# Side chains at the interface of a minibinder and a KTSC domain

The target is a KTSC domain-containing protein from Pseudomonadota, possibly one domain of a longer chain: MEREPVTSSNIVSVGYELTSETLEIEFKTTGVYQYLNVPQFIWERFMMADSVGKFFNAEIKNSYPCTKV

The starting design is a minibinder of 92 residues: HLSPEERRRREYRRKARILAKRSLIMVKFYLRKAERGEMSAAEGVARFQAFYQELARKLAAIGAEPEEDPEVDAIRAQIQELFRRLLALRNQ

Structure prediction before any mutation:
């Protein structure tokens, strides 16, 4: 999955695959994780957020199943 | 020792750079999906325009005058080029 760098204290890069509804996040210290069944509007709001880290913790971390890749 | 106005100008510069980079990511996303047939080019155009309009509202809410910023200007030029390609796909 293609990822793009972001400005964040904890997140290095993010990517989203529309057809599988999978959000991929590279963290600075813990590796790369895929979050499953993430609707496109959540991806769009994530990129619209003032802080991707705060949005992740509030809206993604505990709302979607994940797997380390 | 920064005045409230000076604090708003610094916040505007910081956010403008972050949000320009986010807009570049999103125009790339919509263009790639349209090129792959995973989203129509018309939908990609509409979604990017809505995203970019919301960005403008967030910057305006800071209450600072827009400032020239060569870094932001360079990113916006890249956005314009990619969006032109997306528009071209819609017009096919």
């Amino acid at each position: 999955m293609e990822r793009e760098p972001v400005t964040s204290s904890n997140i290095v890069s993010v990517g989203y695959e529309l057809t599988s509804e999978t959000l991929e996040i590279e963290f600075k210290t813990t590796g790369v994780y895929q979050y499953l069944n993430v609707p496109q509007f959540i991806w769009e709001r994530f990129m619209m957020a003032d802080s991707v880290g705060k949005f992740f913790n509030a809206e993604i971390k505990n709302s979607y199943p994940c797997t380390k890749v | 020792h920064l005045s409230p106005e000076e604090r708003r100008r610094r916040e505007y510069r910081r956010k403008a750079r972050i949000l320009a980079k986010r807009s570049l990511i999103m125009v790339k996303f919509y263009l790639r999906k349209a090129e792959r047939g995973e989203m129509s080019a018309a939908e990609g155009v509409a979604r990017f325009q809505a995203f970019y309009q919301e960005l403008a509202r967030k910057l305006a809410a800071i209450g600072a005058e827009p400032e020239e910023d060569p870094e932001v200007d360079a990113i916006r030029a890249q956005i314009q080029e990619l969006f032109r390609r997306l528009l071209a796909l819609r017009n096919q």

The site centres on a helical stretch of the target that displays Trp43, Met47 and Met48 beside the polar Gln40 and Glu44. The target's Tyr16, Glu17, Leu18 and Thr19 form one flank, and its Glu2, Glu4 and Asp50 add negative charge around the rim. The binder meets this surface with its first two helices and the loop between them.

All structures and outcomes described here come from computational prediction, and none has been tested in the laboratory. Each mutant carries one edit to the binder and is compared with the working design, the best sequence up to that point.

## The helical face around the target's Trp43

The first mutant has isoleucine in place of Met26, and it is a far poorer predicted binder. Methionine, on helix 1, lies against the target's Trp43 and Met47, whereas the mutant cannot be placed on the target with confidence. Both side chains are hydrophobic, so shape is the likely difference: methionine is long and flexible, while isoleucine branches next to the backbone.

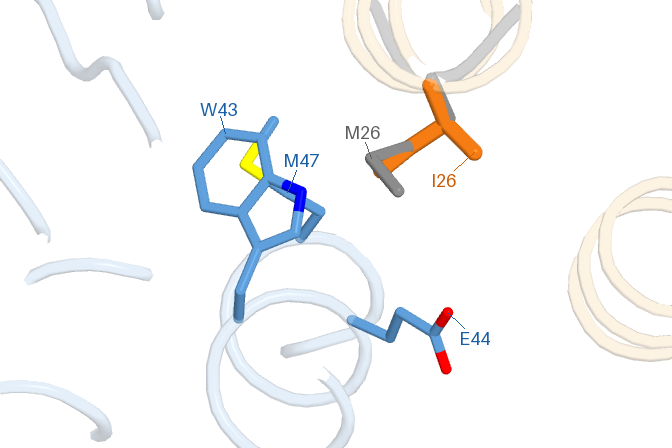
Isoleucine (orange) in place of Met26 (gray), with the target's Trp43, Glu44 and Met47 in blue. The close-ups each come from a single predicted structure, whose polar contacts are dashed; the discussion ignores those that don't recur across predictions.

With glutamine in place of Arg47, predicted affinity decreases sharply. The arginine reaches from helix 2 to rest on the target's Gln40 and form a salt bridge with its Glu44. No reliable complex emerges with glutamine, which is shorter and lacks the charge needed for that pairing.

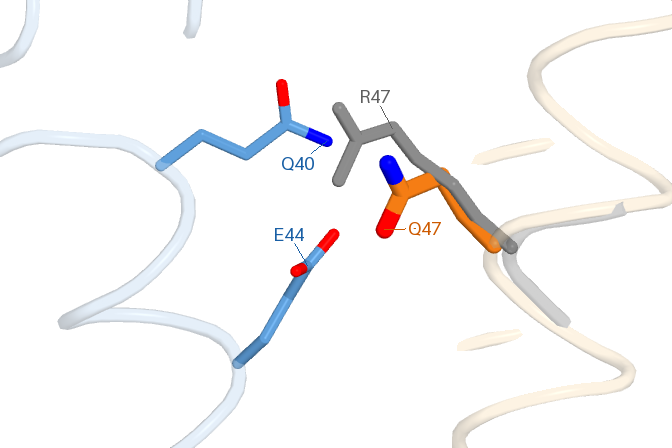
Glutamine in place of Arg47, overlaid on the working design's pose beside the target's Gln40 and Glu44.

Arginine in place of Phe29 makes the modelled interface deteriorate severely. The phenylalanine ring sits against the target's Tyr16 and Trp43, and after the edit the binder's position is uncertain. A flexible, charged side chain is probably a poor substitute for a nonpolar ring among these aromatic neighbours.

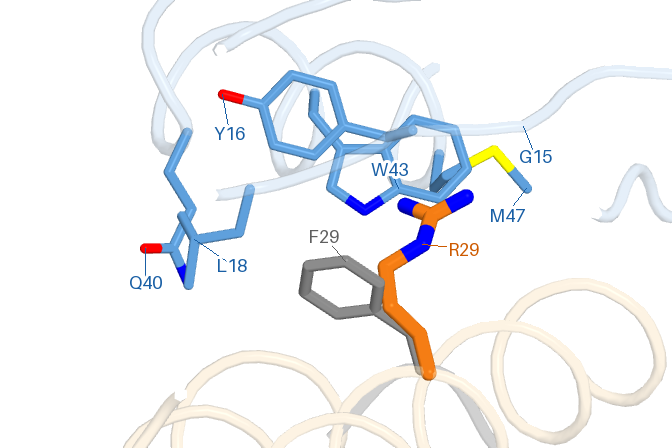
Arginine in place of Phe29, overlaid on the working design's pose, with target residues including Tyr16, Leu18, Gln40 and Trp43.

Lysine in place of Ile25 gives a much poorer predicted binder. Isoleucine touches the target's Glu4, Trp43 and Met47, while the mutant has no well-defined binding mode. Lysine could in principle pair with the glutamate, but holding a charge beside the tryptophan and methionine may cost more than that would repay.

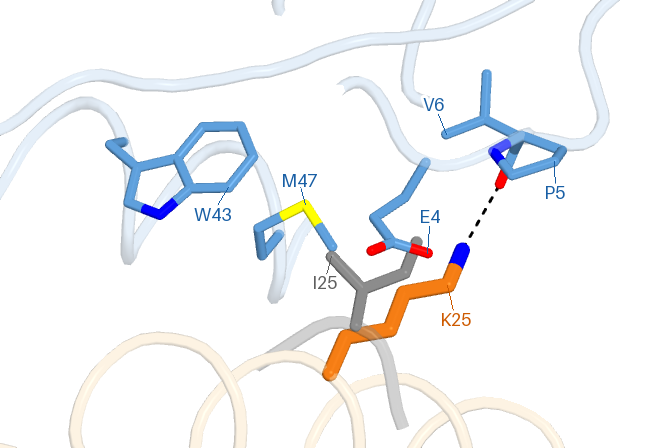
Lysine in place of Ile25, with the target's Glu4, Pro5, Val6, Trp43 and Met47.

## Around the target's Gln40

With glutamine in place of Met39, the modelled interface improves greatly. In the binder's loop, methionine leans on the target's Leu18. Glutamine preserves that contact and adds a hydrogen bond to the target's Gln40. Its methylene groups can still pack while its amide meets a polar partner, which plausibly anchors the loop. This mutant becomes the working design.

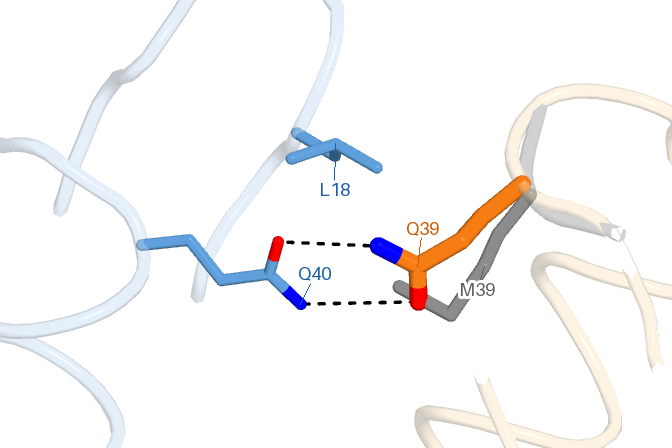
Glutamine in place of Met39, with the target's Leu18 and Gln40.

The next mutant, with serine in place of Arg47, is a far poorer predicted binder. Where arginine engages the target's Gln40 and Glu44, serine leaves the binder without a dependable placement. Taken with glutamine at this position, the result suggests that polarity alone cannot replace arginine's reach and positive charge.

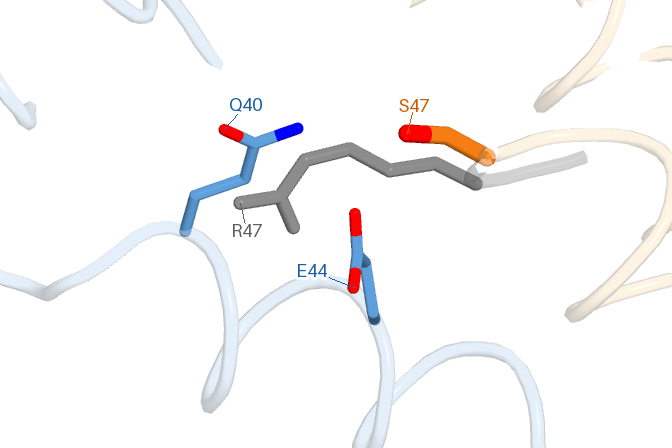
Serine in place of Arg47, with the target's Gln40 and Glu44.

## The acidic rim and the binder's loop

Histidine in place of Arg32 leaves predicted affinity about the same. Arginine forms salt bridges with the target's Glu2 and Glu4. Histidine makes no lasting contact, and the binder's Arg36 also loses its bridge to the target's Glu2. These pairings appear dispensable, perhaps because water competes well for charges at the rim. The edit is not kept.

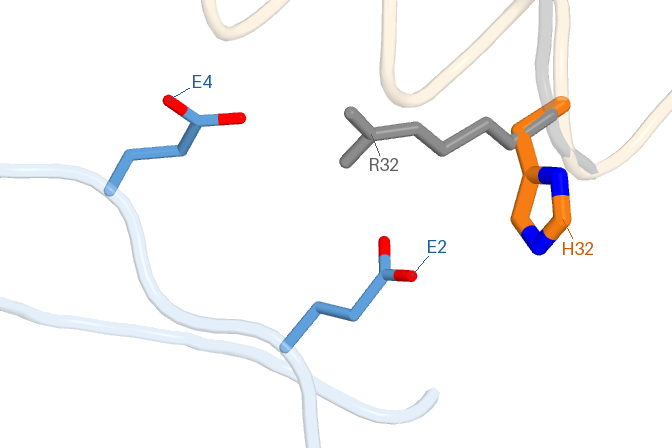
Histidine in place of Arg32, with the target's Glu2 and Glu4.

Serine in place of Glu38 brings a large decrease in predicted affinity. The loop glutamate rests against the target's Thr19, although it lies near the like charge of the target's Glu17. Serine has no stable contact, and the binder's Arg32 parts from the target's Glu2. The lost packing may matter more than any relief from repulsion.

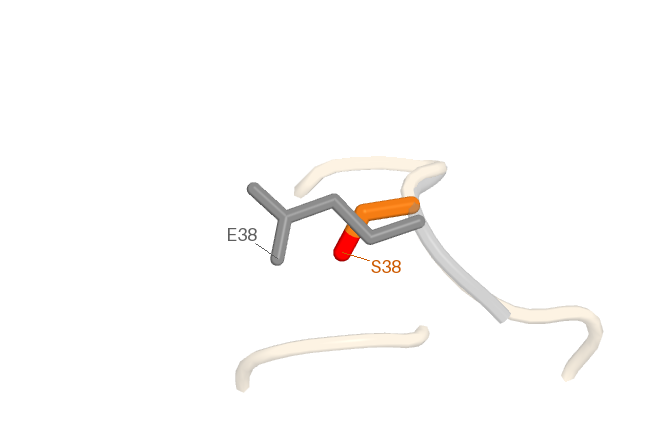
Serine in place of Glu38, with the earlier binder overlaid on the mutant's pose.

With lysine in place of Arg36, the mutant is neither a better nor a poorer predicted binder. The salt bridge to the target's Glu2 disappears and lysine finds no regular partner, while the binder's Ile18 gains a contact with the target's Thr7. Again that bridge seems to count for little. The working design retains arginine.

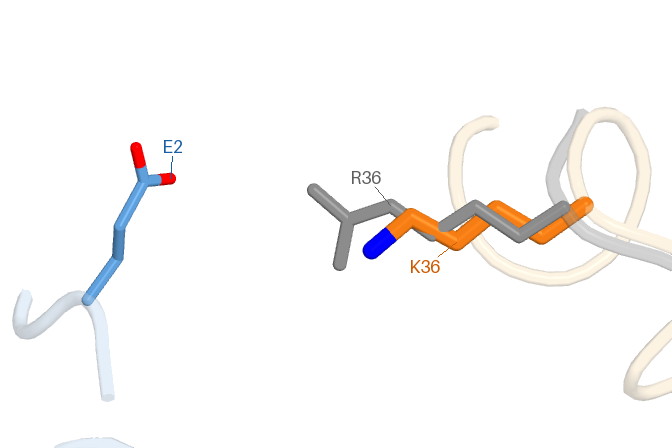
Lysine in place of Arg36, with the target's Glu2.

When aspartate stands in place of Glu38, the modelled interface deteriorates markedly. Contact with the target's Thr19 is lost, as is the bridge from the binder's Arg36 to the target's Glu2. Aspartate keeps the charge but, like serine, is shorter than glutamate, so length is probably what this position needs.

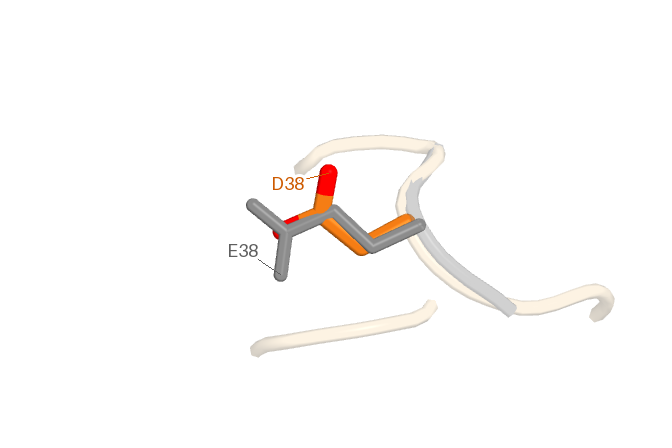
Aspartate in place of Glu38, with the earlier binder overlaid on the mutant's pose.

Leucine in place of Lys58 yields a much poorer predicted binder. In the working design, this helix 2 lysine forms a salt bridge with the target's Asp50. Leucine makes no persistent contact, and the binder's Arg32 and Arg36 lose their respective bridges to the target's Glu4 and Glu2. Complementary charge may be worth more on the aspartate's side of the rim.

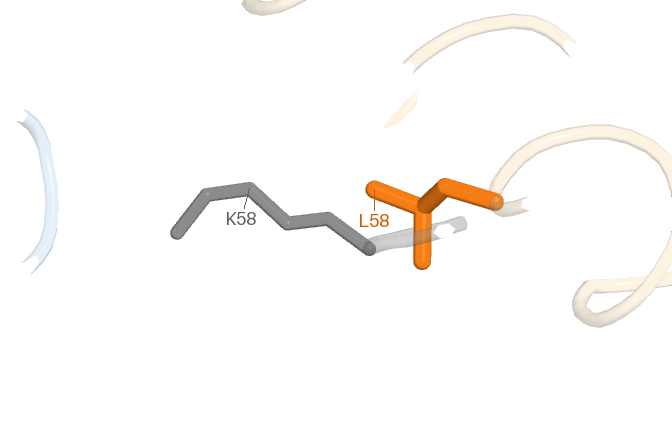
Leucine in place of Lys58, with the earlier binder overlaid on the mutant's pose.

With isoleucine in place of Gln39, predicted affinity decreases steeply. Isoleucine only grazes the target's Leu18 and cannot make the hydrogen bond to its Gln40. The binder's Arg32 and Arg36 again separate from the target's Glu4 and Glu2. Glutamine far outperforms both methionine and isoleucine here, which supports the inference that its amide matters.

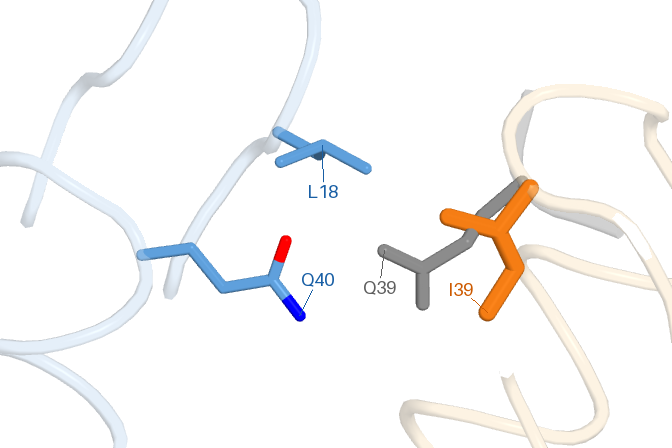
Isoleucine in place of Gln39, with the target's Leu18 and Gln40.

## Around the target's Met47 and Met48

Histidine in place of Phe51 causes the modelled interface to deteriorate greatly. Phenylalanine covers the target's Met47 and Met48 from helix 2, but the mutant adopts no trustworthy arrangement on the target. The smaller, more polar histidine ring presumably suits these nonpolar side chains less well.

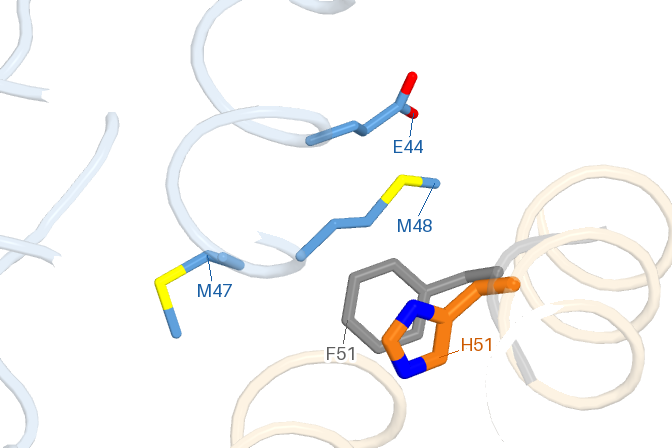
Histidine in place of Phe51, overlaid on the working design's pose, with the target's Glu44, Met47 and Met48.

The mutant with arginine in place of Glu54 is a poorer predicted binder. Old and new side chains both lie against the target's Met48, so the contacts do not explain the cost of reversing this charge.

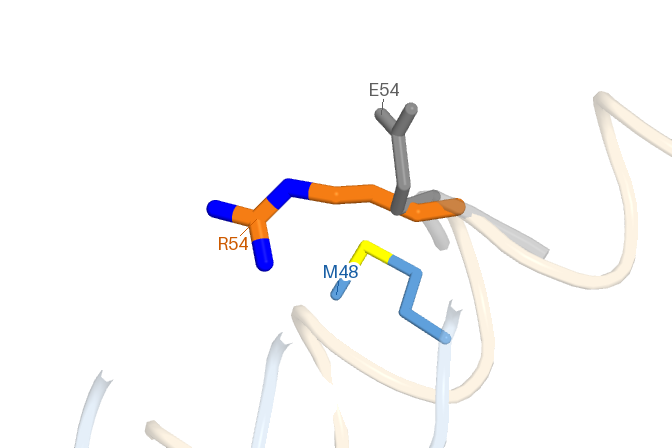
Arginine in place of Glu54, with the target's Met48.

Valine in place of Met26 decreases predicted affinity by a wide margin. Methionine spans the target's Trp43 and Met47, and with valine the complex is no longer confidently modelled. Valine shares isoleucine's branch at the beta carbon, strengthening the case for a longer, more pliable side chain here.

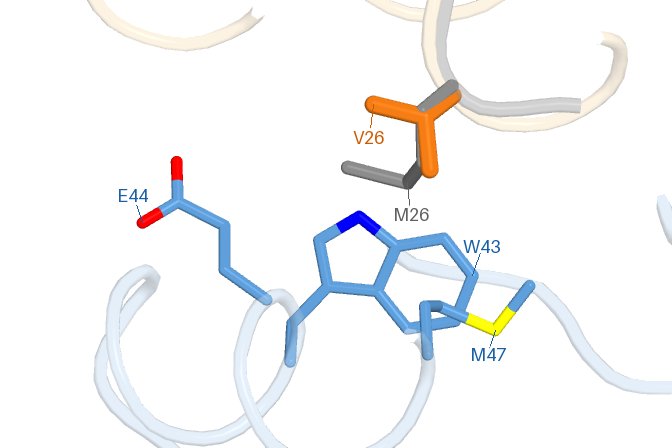
Valine in place of Met26, overlaid on the working design's pose, with the target's Trp43, Glu44 and Met47.

With methionine in place of Arg22, the modelled interface deteriorates. Arginine lies along the target's Met47 and donates hydrogen bonds to the target's backbone at Met47 and Ala49. Methionine keeps the packing and also reaches the target's Val6, but cannot donate those bonds. The added nonpolar contact apparently does not make up for them.

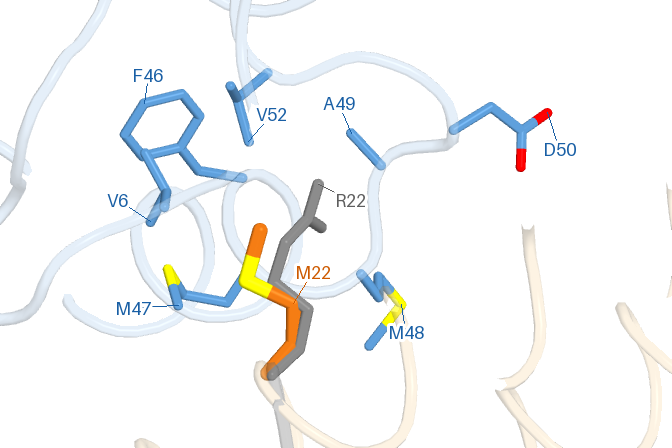
Methionine in place of Arg22, with target residues including Val6, Met47 and Ala49.

Arginine in place of Ile25 produces a far poorer predicted binder. In the working design, isoleucine contacts the target's Glu4 and Met47. Arginine keeps these contacts and, on the target, also touches Trp43, forms a salt bridge with Glu4 and hydrogen-bonds to the Pro5 backbone. Meanwhile the binder's Arg32 and Arg36 lose their bridges to the target's Glu4 and Glu2. As with lysine, partly burying a charge may be the problem, one that extra contacts do not offset.

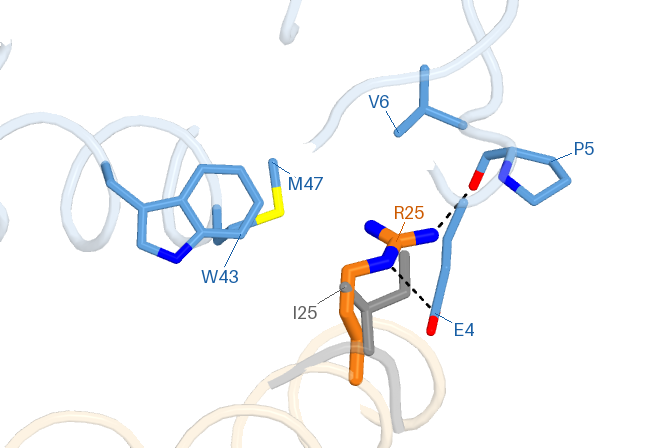
Arginine in place of Ile25, with the target's Glu4, Pro5, Val6, Trp43 and Met47.

## The flank at the target's Tyr16 and Leu18

With valine in place of Lys33, predicted affinity increases. Lysine pairs with the target's Glu17 and touches its Leu18, and valine keeps only the leucine contact. The binder's Phe29 now reaches that leucine too, and its Lys28 gains a salt bridge to the target's Glu4. The binder's Arg32 gives up the target's Glu2 and Glu4, and the binder's Arg36 also leaves Glu2. A compact nonpolar residue may allow snugger packing on this flank, though several contacts shift at once. The edit joins Gln39 in the working design.

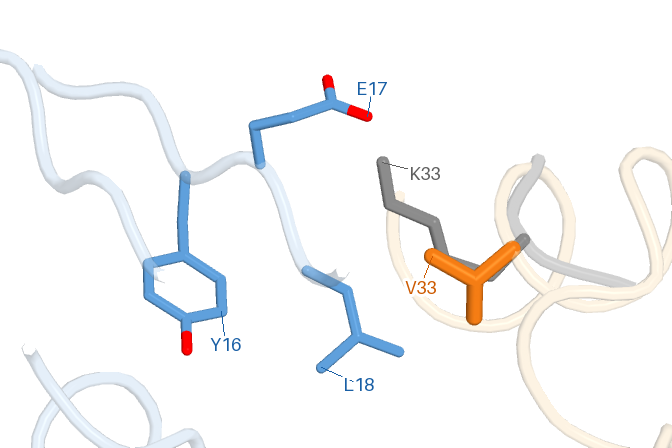
Valine in place of Lys33, with the target's Tyr16, Glu17 and Leu18.

Tyrosine in place of Phe29 leaves predicted affinity essentially unchanged. Both rings sit against the target's Tyr16, Gln40 and Trp43. Tyrosine adds a hydrogen bond to the target's Gln40 but loses contact with its Leu18, and these changes may cancel. Phenylalanine stays.

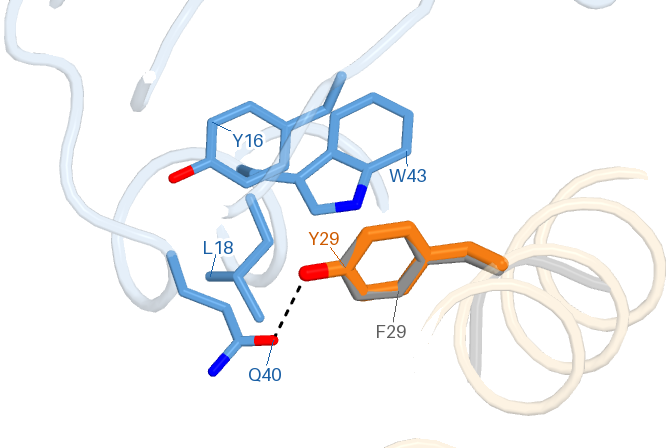
Tyrosine in place of Phe29, with the target's Tyr16, Leu18, Gln40 and Trp43.

## The interface as a whole

The best design has glutamine in place of Met39 and valine in place of Lys33, and it is a far better predicted binder than the starting design.

Its sequence is: HLSPEERRRREYRRKARILAKRSLIMVKFYLRVAERGEQSAAEGVARFQAFYQELARKLAAIGAEPEEDPEVDAIRAQIQELFRRLLALRNQ

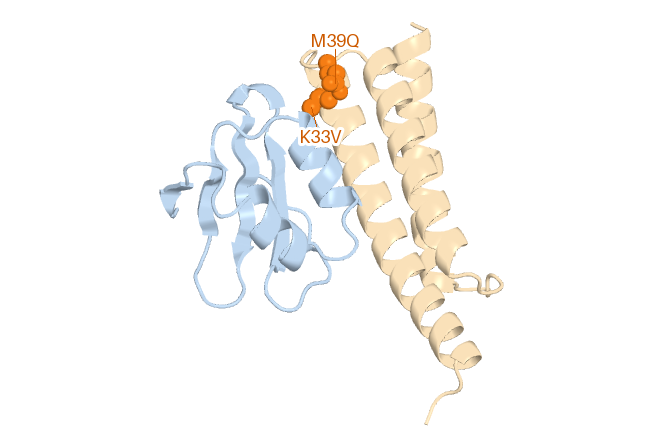
The whole final complex, with the target in pale blue, the binder in pale orange and the side chains that differ from the start as orange spheres.

The predictions favor a binder that covers the target's Trp43, Met47 and Met48 and the neighbouring Tyr16 with well-fitted nonpolar side chains. In the binder, this means isoleucine at 25, flexible methionine at 26, phenylalanine or tyrosine at 29, and phenylalanine at 51. Beside the target's Leu18, valine at binder position 33 is preferred to lysine.

Around this centre, the predictions favor long polar side chains that reach particular partners. The binder's Arg22 bonds to the target's backbone, its Gln39 to the target's Gln40, its Arg47 to the target's Glu44, and its Lys58 to the target's Asp50. Glutamate is preferred at binder position 38, where it reaches the target's Thr19 despite a nearby like charge. The binder's Arg32 and Arg36 appear more replaceable.

The binder edits to avoid, on these predictions, are positive charge at 25, 29 or 54, beta-branched residues at 26 or 39, histidine at 51, shorter side chains at 38, and neutral replacements at 22, 47 or 58.